A protein surface that mixes acidic side chains with exposed hydrophobic ones poses an awkward problem. A binder has to cover the greasy groups, yet any carboxylate it pulls out of water along the way needs a new partner. The site here, on the transcription factor WhiB from Streptosporangiaceae, was a largely helical surface of this kind, and the binder was a 116-residue nanobody.

The target sequence was: MTYRSTHSNGHPAFLSAEQVRSRLGGATSLPECVYDPELHTGPRRTIESAEQRAAREQVAREVCADCALRRRCGRYALSVRPSSGVWAGRTAAEIGETTSRVESLEVA

The starting nanobody was: QLQLVESGGGLVQAGGSMRLSCAASGTGSIRYMGWHRQAPGKQRELVAKIHTYWIRYDDSVKGRFTISRDNTKNTVYLQMNSLKVEDTAVYYCAAITKGSPAREYWGQGTQVTVSS

In silico complex, binder last:
């Protein structure tokens, strides 16, 4: 299956310093992902194979694992509920699974 | 502090090949390295970037250029084959270090001139 990569609005890689501070709860520095936004959100003009996407996402997870803002980014991502990209070391699909599981427990 | 030193540039005829090298020295853990180029009157643009097992090329060089990295020497290479006149540019090595904040380092550049 061939995946189409999309730009993830609001991803920390595209935020200004002021937006990082406000949206990531007082963060004082820019995260490493600002230096390669497409690593985290995918190429804008090309279609990725599943293998290409998996390799890119694994590197993005490694960058996020070392990020000082990882926990703040994780909380932010849960509120944003992104449709694509790697945020705080998790894919949008993984973030969605977490959100859905929590919501199911609260309703039940 | 990281320092990047490029080598291998020069003059080559169209259709020819050339290999660039960039050695990193100093302090800091390198996340990824890559090559950019700047032709006269144009903005600097990405040519190729390499992480551990993920490589990205600009579409204009796919199939002709190959980036590789020797992690034991903190050295990145760019093998350029089937060179075209439009590949003429100053080629810059770049590295991004781990950290908060991460830092971006650039070499001084090496001229590649492709003649017809």
């Amino acid at each position: 299956m061939t995946y189409r990569s999309t730009h993830s609005n609001g991803h920390p890689a595209f935020l200004s310093a002021e937006q990082v501070r406000s949206r990531l709860g007082g963060a004082t520095s820019l995260p490493e992902c600002v230096y390669d936004p497409e690593l985290h959100t995918g190429p804008r003009r090309t279609i990725e194979s599943a293998e290409q996407r998996a390799a890119r996402e694994q590197v993005a997870r490694e960058v996020c694992a070392d990020c000082a803002l990882r926990r703040r980014c994780g909380r932010y991502a849960l509120s944003v509920r992104p449709s694509s990209g790697v945020w705080a070391g998790r894919t949008a699909a993984e973030i969605g699974e977490t959100t859905s599981r929590v919501e199911s427990l609260e309703v039940a | 502090q990281l320092q990047l030193v490029e080598s291998g540039g020069g003059l080559v005829q169209a259709g020819g090949s050339m290999r660039l090298s960039c050695a990193a020295s100093g302090t800091g853990s390198i996340r990824y390295m890559g090559w950019h180029r700047q032709a006269p009157g144009k903005q600097r643009e990405l040519v190729a970037k390499i992480h551990t097992y993920w490589i990205r090329y600009d579409d204009s060089v796919k199939g002709r250029f190959t980036i590789s990295r020797d992690n034991t020497k903190n050295t990145v290479y760019l093998q350029m084959n089937s060179l075209k006149v439009e590949d003429t540019a100053v080629y810059y090595c770049a590295a991004i270090t781990k950290g908060s904040p991460a830092r971006e380092y650039w070499g001084q550049g090496t001229q590649v001139t492709v003649s017809s």

All structures and effects on binding were computed, by predicting each complex and judging its interface, and none was measured. Numbering is sequential along each chain and follows no antibody scheme. Each variant was made from, and compared with, the best design so far, called the incumbent.

Ile96Val, in the binder's CDR3 loop, left predicted affinity about unchanged. Isoleucine had rested against target Tyr35, and valine, one carbon smaller, touched both Tyr35 and target Glu32. Binder Tyr32 also gained packing and a backbone hydrogen bond with Tyr35, so small adjustments nearby may have offset the lost bulk. The starting design remained the incumbent.

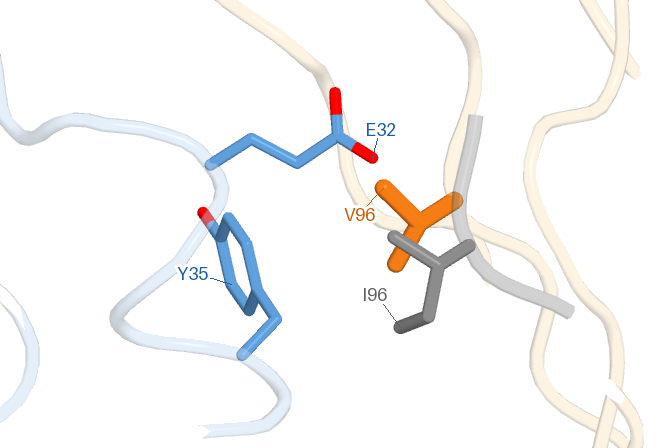
Ile96Val beside target Glu32 and Tyr35, with the old side chain in gray, the new one in orange and target residues in blue. Here and below, any dashes link polar atoms that lie close in one sampled model; the description keeps to bonds found in a majority of the models.

In terms of modelled binding, Arg56Lys in CDR2 was neither a gain nor a loss. The binder's arginine had formed salt bridges with target Asp36 and Glu38, whereas lysine paired only with Glu38. Its compact ammonium group spans neighboring carboxylates less easily, but keeping a positive charge here appeared to suffice. Arginine was retained.

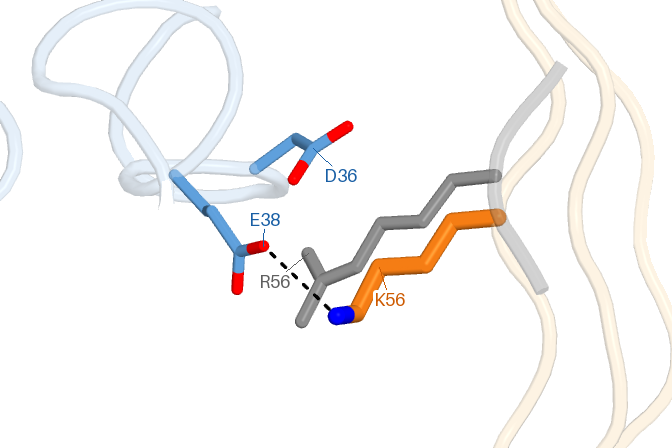
Arg56Lys with target Asp36 and Glu38.

Trp54Glu, also in CDR2, gave a binder expected to be on par with the incumbent, and was not kept. Tryptophan's packing against the target's Leu39, Ala55 and Arg56 disappeared, and the new carboxylate sat near the like charge of target Asp36. The binder's own Arg56 also lost its salt bridge to target Glu38. These changes looked unfavorable, so the contacts did not explain the tie.

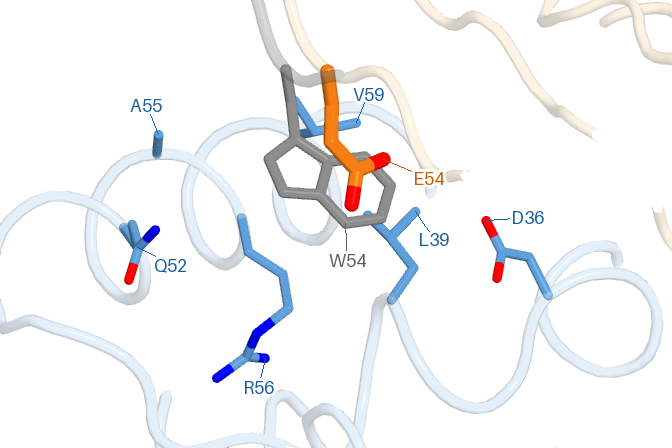
Trp54Glu among target Asp36, Leu39, Ala55 and Arg56.

Ala102Val in CDR3 seemed to leave predicted affinity where it was. Both side chains lay against target Glu32 and Tyr35, suggesting room for the extra methyl groups but little reward for them. Elsewhere, binder Trp54 lost contact with target Ala55, and binder Arg56 lost its salt bridge to target Asp36. Alanine stayed.

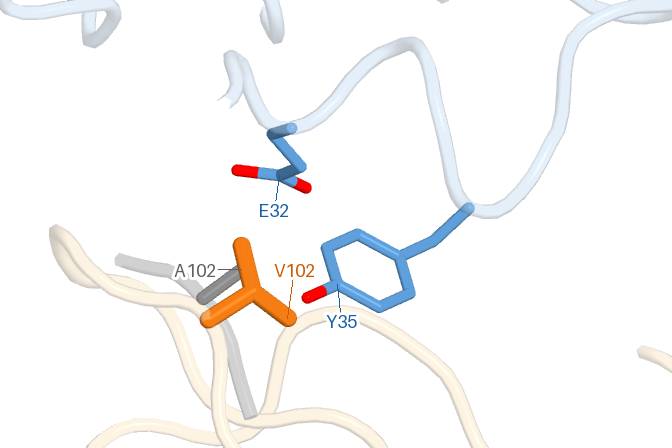
Ala102Val next to target Glu32 and Tyr35.

For Arg31Ile in CDR1, the computed result was a large loss of binding. Arginine had lain across target Val63 while forming salt bridges with target Glu32 and Asp66, using both its hydrocarbon stem and its charged tip. The variant could not be placed reliably on the target, so its contacts were unknown, but isoleucine has nothing to offer a carboxylate.

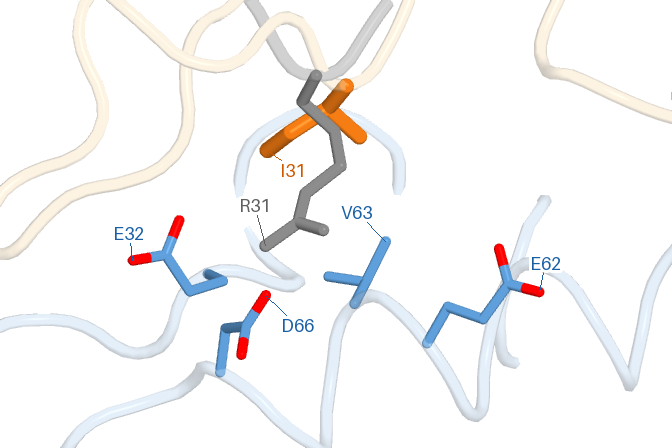
Arg31Ile with target Glu32, Val63 and Asp66.

Arg31Leu lowered predicted affinity too, though less severely. Again there was no trustworthy pose to inspect. Moving the branch point farther from the backbone did not make a hydrocarbon an adequate substitute, which pointed to the missing charge and reach. Arg31 stayed in the binder.

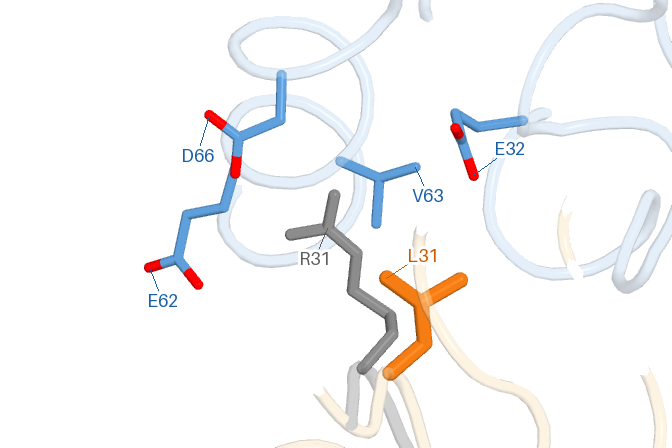
Arg31Leu near target Glu32, Val63 and Asp66.

In modelled binding, Trp54Tyr was an improvement, and it entered the incumbent. Tyrosine covered the same target residues as tryptophan, namely Leu39, Ala55 and Arg56, while binder Arg31 lost its packing against target Asp66 but kept the salt bridge. A smaller ring with a hydroxyl may have suited this partly polar patch, although the unchanged partners left the reason uncertain.

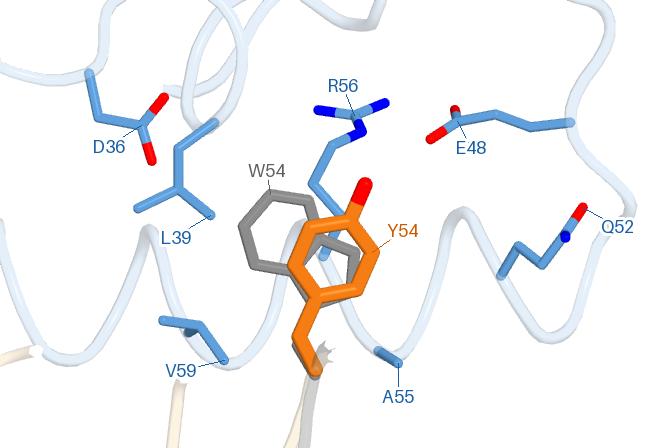
Trp54Tyr among target residues including Leu39, Ala55 and Arg56.

His51Asn in CDR2 produced a binder expected to be far looser than the new incumbent, and was dropped. Histidine had pressed against target Val59, whereas the asparagine variant had no dependable placement. Asparagine can mimic some of histidine's hydrogen bonding, but it is smaller and lacks a ring, so lost packing surface was a plausible cause.

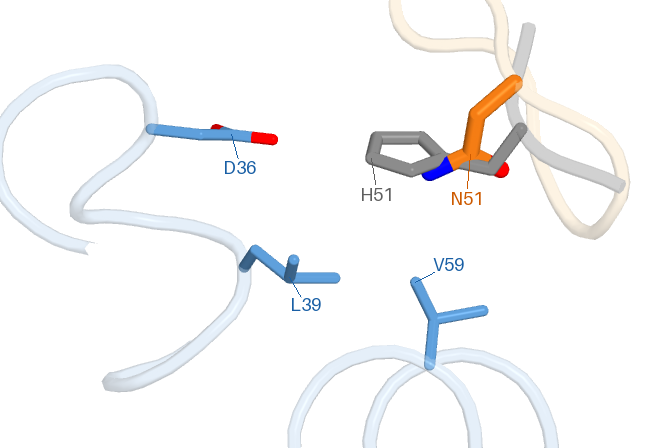
His51Asn with target Asp36, Leu39 and Val59.

Ile96His appeared to leave computed affinity much as it was. In the incumbent, isoleucine packed against target Glu32 and Tyr35. Histidine only grazed Tyr35, and binder Glu104 lost its contact with that residue. Meanwhile, hydrogen bonds formed between the backbone of binder Gly99 and target Glu32, and between binder Ser100 and the backbone of target Leu30, perhaps in compensation. The mutation was not adopted.

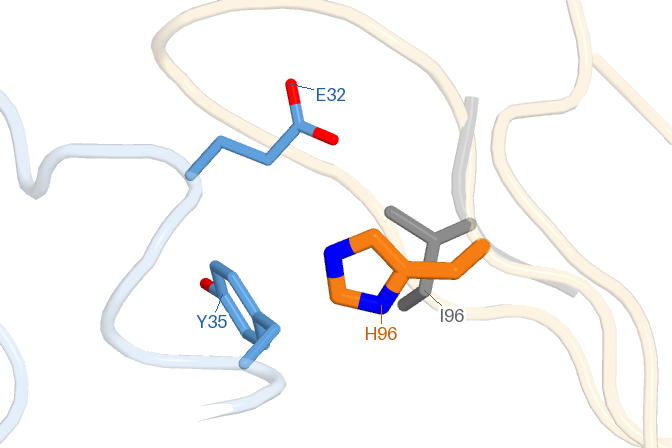
Ile96His beside target Glu32 and Tyr35.

For Ser100Tyr in CDR3, the prediction was parity with the incumbent. Serine had merely brushed target Asp66 and Ala68. Tyrosine reached target Ser29, Ala68 and Leu69 and hydrogen bonded to the target backbone at Thr28 and Ser29. Added contacts need not pay, since ordering a loop and stripping water from polar groups both carry costs. Serine remained.

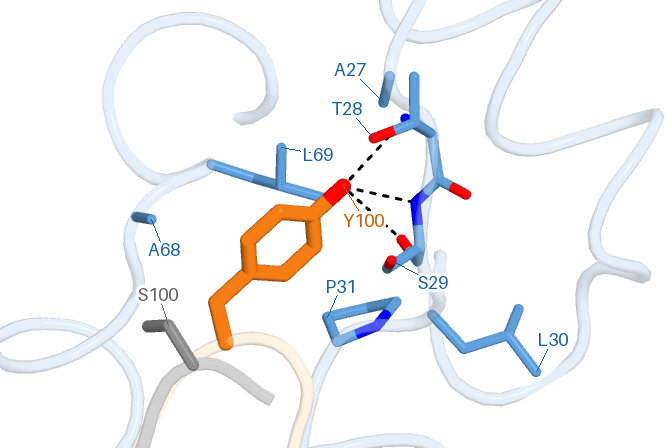
Ser100Tyr with target Thr28, Ser29, Ala68 and Leu69.

Ile96Leu raised predicted affinity and was carried forward alongside Tyr54. Leucine met the same target residues as isoleucine, Glu32 and Tyr35. Because these side chains are isomers, the gain presumably came from shape: branching one carbon farther out may have seated the methyl groups better against the target's aromatic ring.

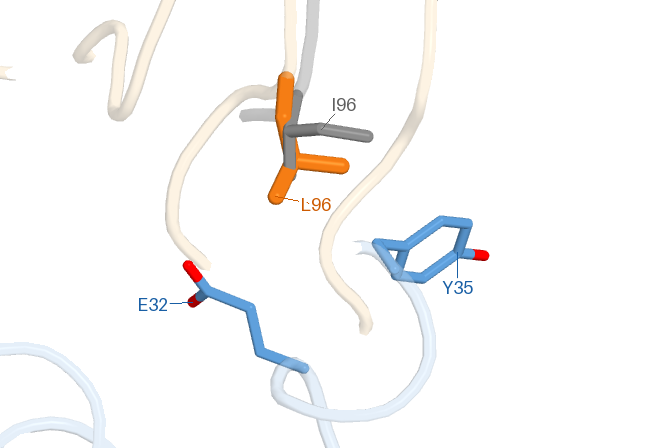
Ile96Leu against target Glu32 and Tyr35.

In computed binding, Lys98His in CDR3 was a step backward, so lysine was kept. Both residues made only glancing contact with target Glu32 and Asp66, which did not account for the difference. Charges attract at a distance, however, and a mostly neutral histidine may have given up lysine's pull toward this acidic patch.

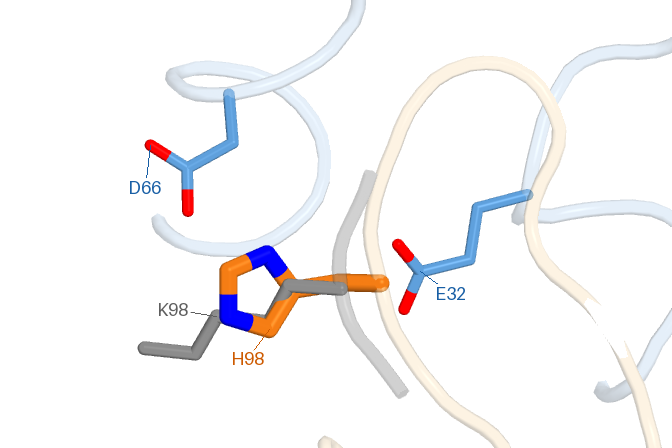
Lys98His near target Glu32 and Asp66.

Arg56Gly yielded a binder predicted to be looser than the incumbent, and was set aside. Arginine's salt bridge to target Asp36 vanished, and glycine made no consistent contact with the target. Read beside the tolerated lysine, this suggested that a long, positive side chain mattered here, although glycine's backbone flexibility could also have contributed.

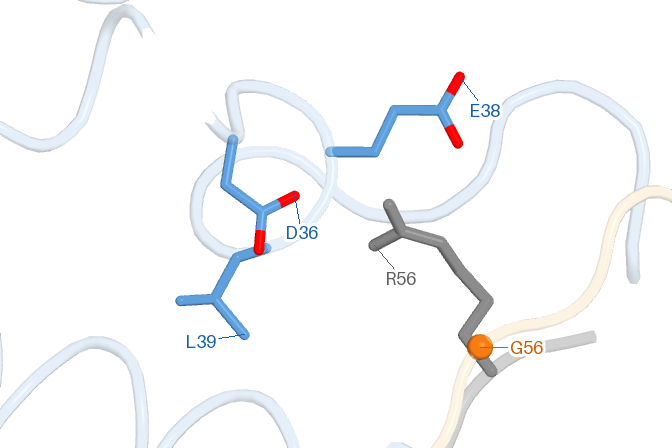
Arg56Gly with target Asp36, Glu38 and Leu39.

Arg31Thr left modelled affinity far lower and was discarded. Threonine hydrogen bonded to target Glu32, but the salt bridges to target Glu32 and Asp66 were gone, as was the packing against target Val63. Binder Tyr54 also lost touch with target Ala55. A short polar group apparently could not do arginine's work.

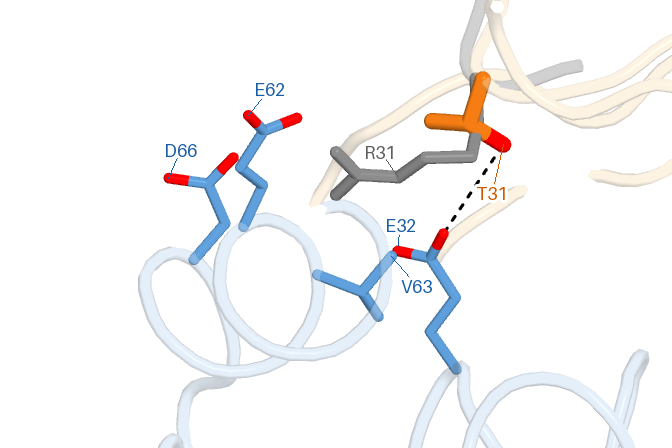
Arg31Thr beside target Glu32, Val63 and Asp66.

For Ser100Arg, predicted binding came out level with the incumbent. Where serine had skimmed target Ala68, arginine packed against it and hydrogen bonded to the backbone of target Asp66, without forming a salt bridge. As with tyrosine, a larger residue here added contact but no evident benefit, and serine again stayed.

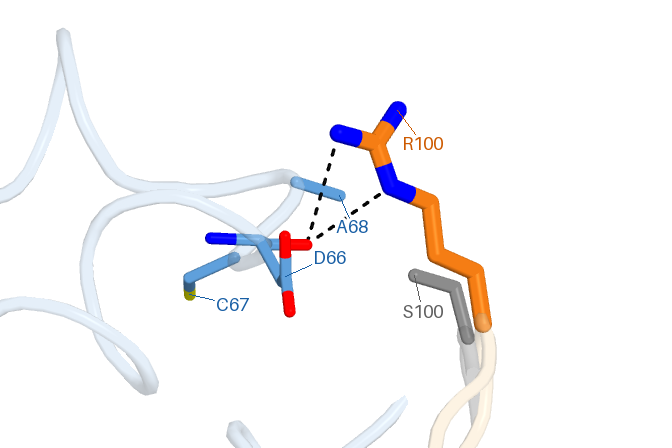
Ser100Arg with target Asp66, Cys67 and Ala68.

Ala102Gly reduced computed affinity and was not taken up. Alanine had nestled against target Glu32, while glycine scarcely reached that residue or target Tyr35. Other contacts shifted too, with binder Arg56 trading its salt bridge to target Asp36 for packing against target Pro43. Since valine had been tolerated, the position seemed to need at least a methyl group, whether to fill space or to steady the loop.

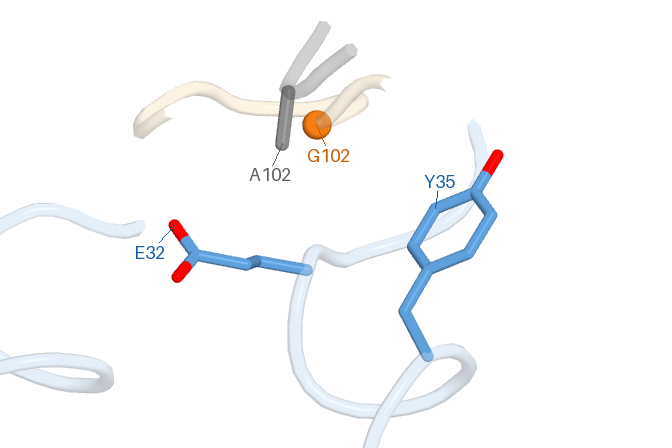
Ala102Gly next to target Glu32 and Tyr35.

In terms of predicted binding, Leu96Met was a setback, and leucine held its place. Methionine still lay against target Glu32 and Tyr35, so the partners alone gave no explanation. Its flexible, unbranched chain may have fitted less snugly or cost more to hold still.

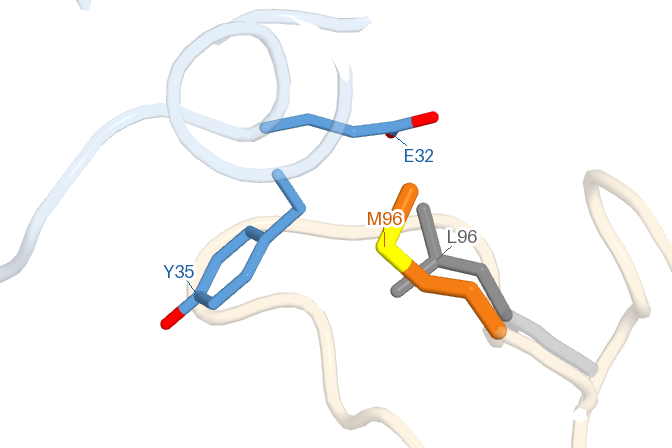
Leu96Met with target Glu32 and Tyr35.

Arg31Gln gave a binder expected to be much looser, and arginine was retained. Glutamine preserved the packing against target Glu32 and Val63 and hydrogen bonded to Glu32, but could not form salt bridges with that residue or target Asp66. Binder Arg56 also lost its bridge to target Asp36. With the local packing intact, this was the clearest sign that position 31 depended on charge.

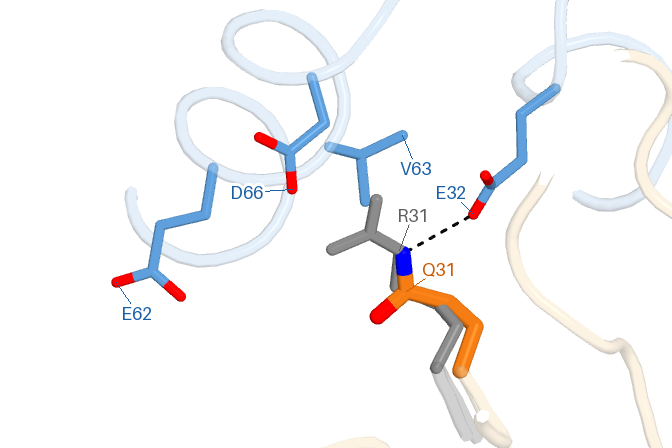
Arg31Gln among target Glu32, Val63 and Asp66.

His51Tyr left predicted affinity higher and joined the incumbent. Histidine had been hydrogen bonding to target Asp36 and packing against target Leu39 and Val59, and tyrosine did the same. Its larger ring may have covered the hydrophobic pair more fully while its hydroxyl served the carboxylate, a reading consistent with the poor showing of asparagine.

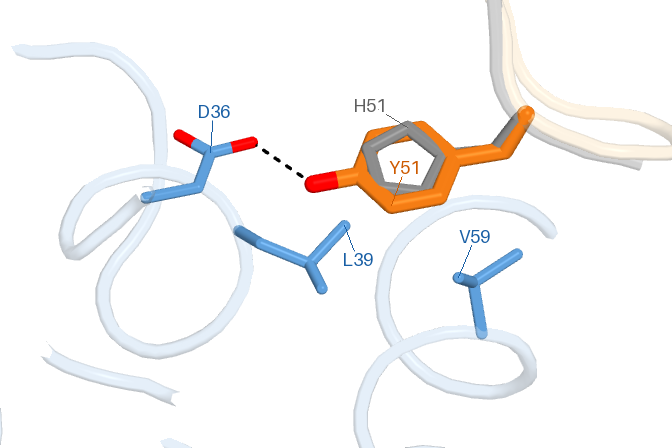
His51Tyr beside target Asp36, Leu39 and Val59.

The best design overall was His51Tyr+Trp54Tyr+Ile96Leu, predicted to bind far better than the start. Its sequence was: QLQLVESGGGLVQAGGSMRLSCAASGTGSIRYMGWHRQAPGKQRELVAKIYTYYIRYDDSVKGRFTISRDNTKNTVYLQMNSLKVEDTAVYYCAALTKGSPAREYWGQGTQVTVSS

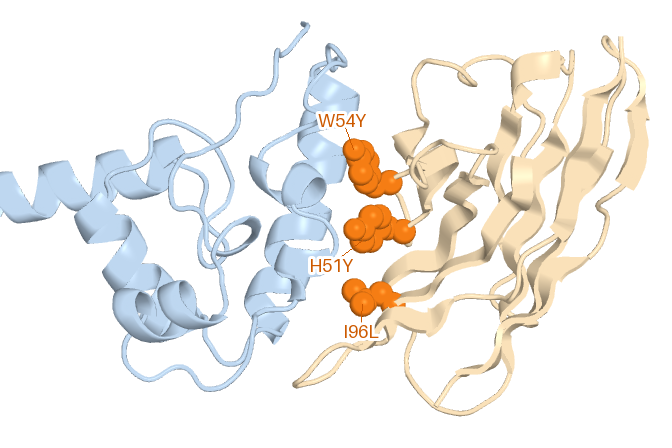
The whole final complex, with the target in pale blue, the binder in pale orange and the side chains of His51Tyr+Trp54Tyr+Ile96Leu as orange spheres.

Taken together, the predictions favored positive charge placed opposite the target's acids. Binder Arg31, facing target Glu32 and Asp66, accepted none of the neutral replacements tried. Binder position 56 took arginine or lysine near target Asp36 and Glu38, and lysine was preferred to histidine at 98. Binder Lys49 also paired with target Asp36, though it was never varied.

For packing, the predictions favored tyrosine at binder positions 51 and 54, around target Leu39, beside the untested binder Tyr53 on target Gln58, Val59 and Glu62. In CDR3 they favored leucine at 96 against target Glu32 and Tyr35, with alanine or valine at 102. The changes to avoid were a neutral residue at 31, asparagine at 51, glycine at 56 or 102, and methionine in place of Leu96. Extra contacts from position 100 earned nothing evident, and every predicted gain came from a differently shaped side chain meeting the same target residues.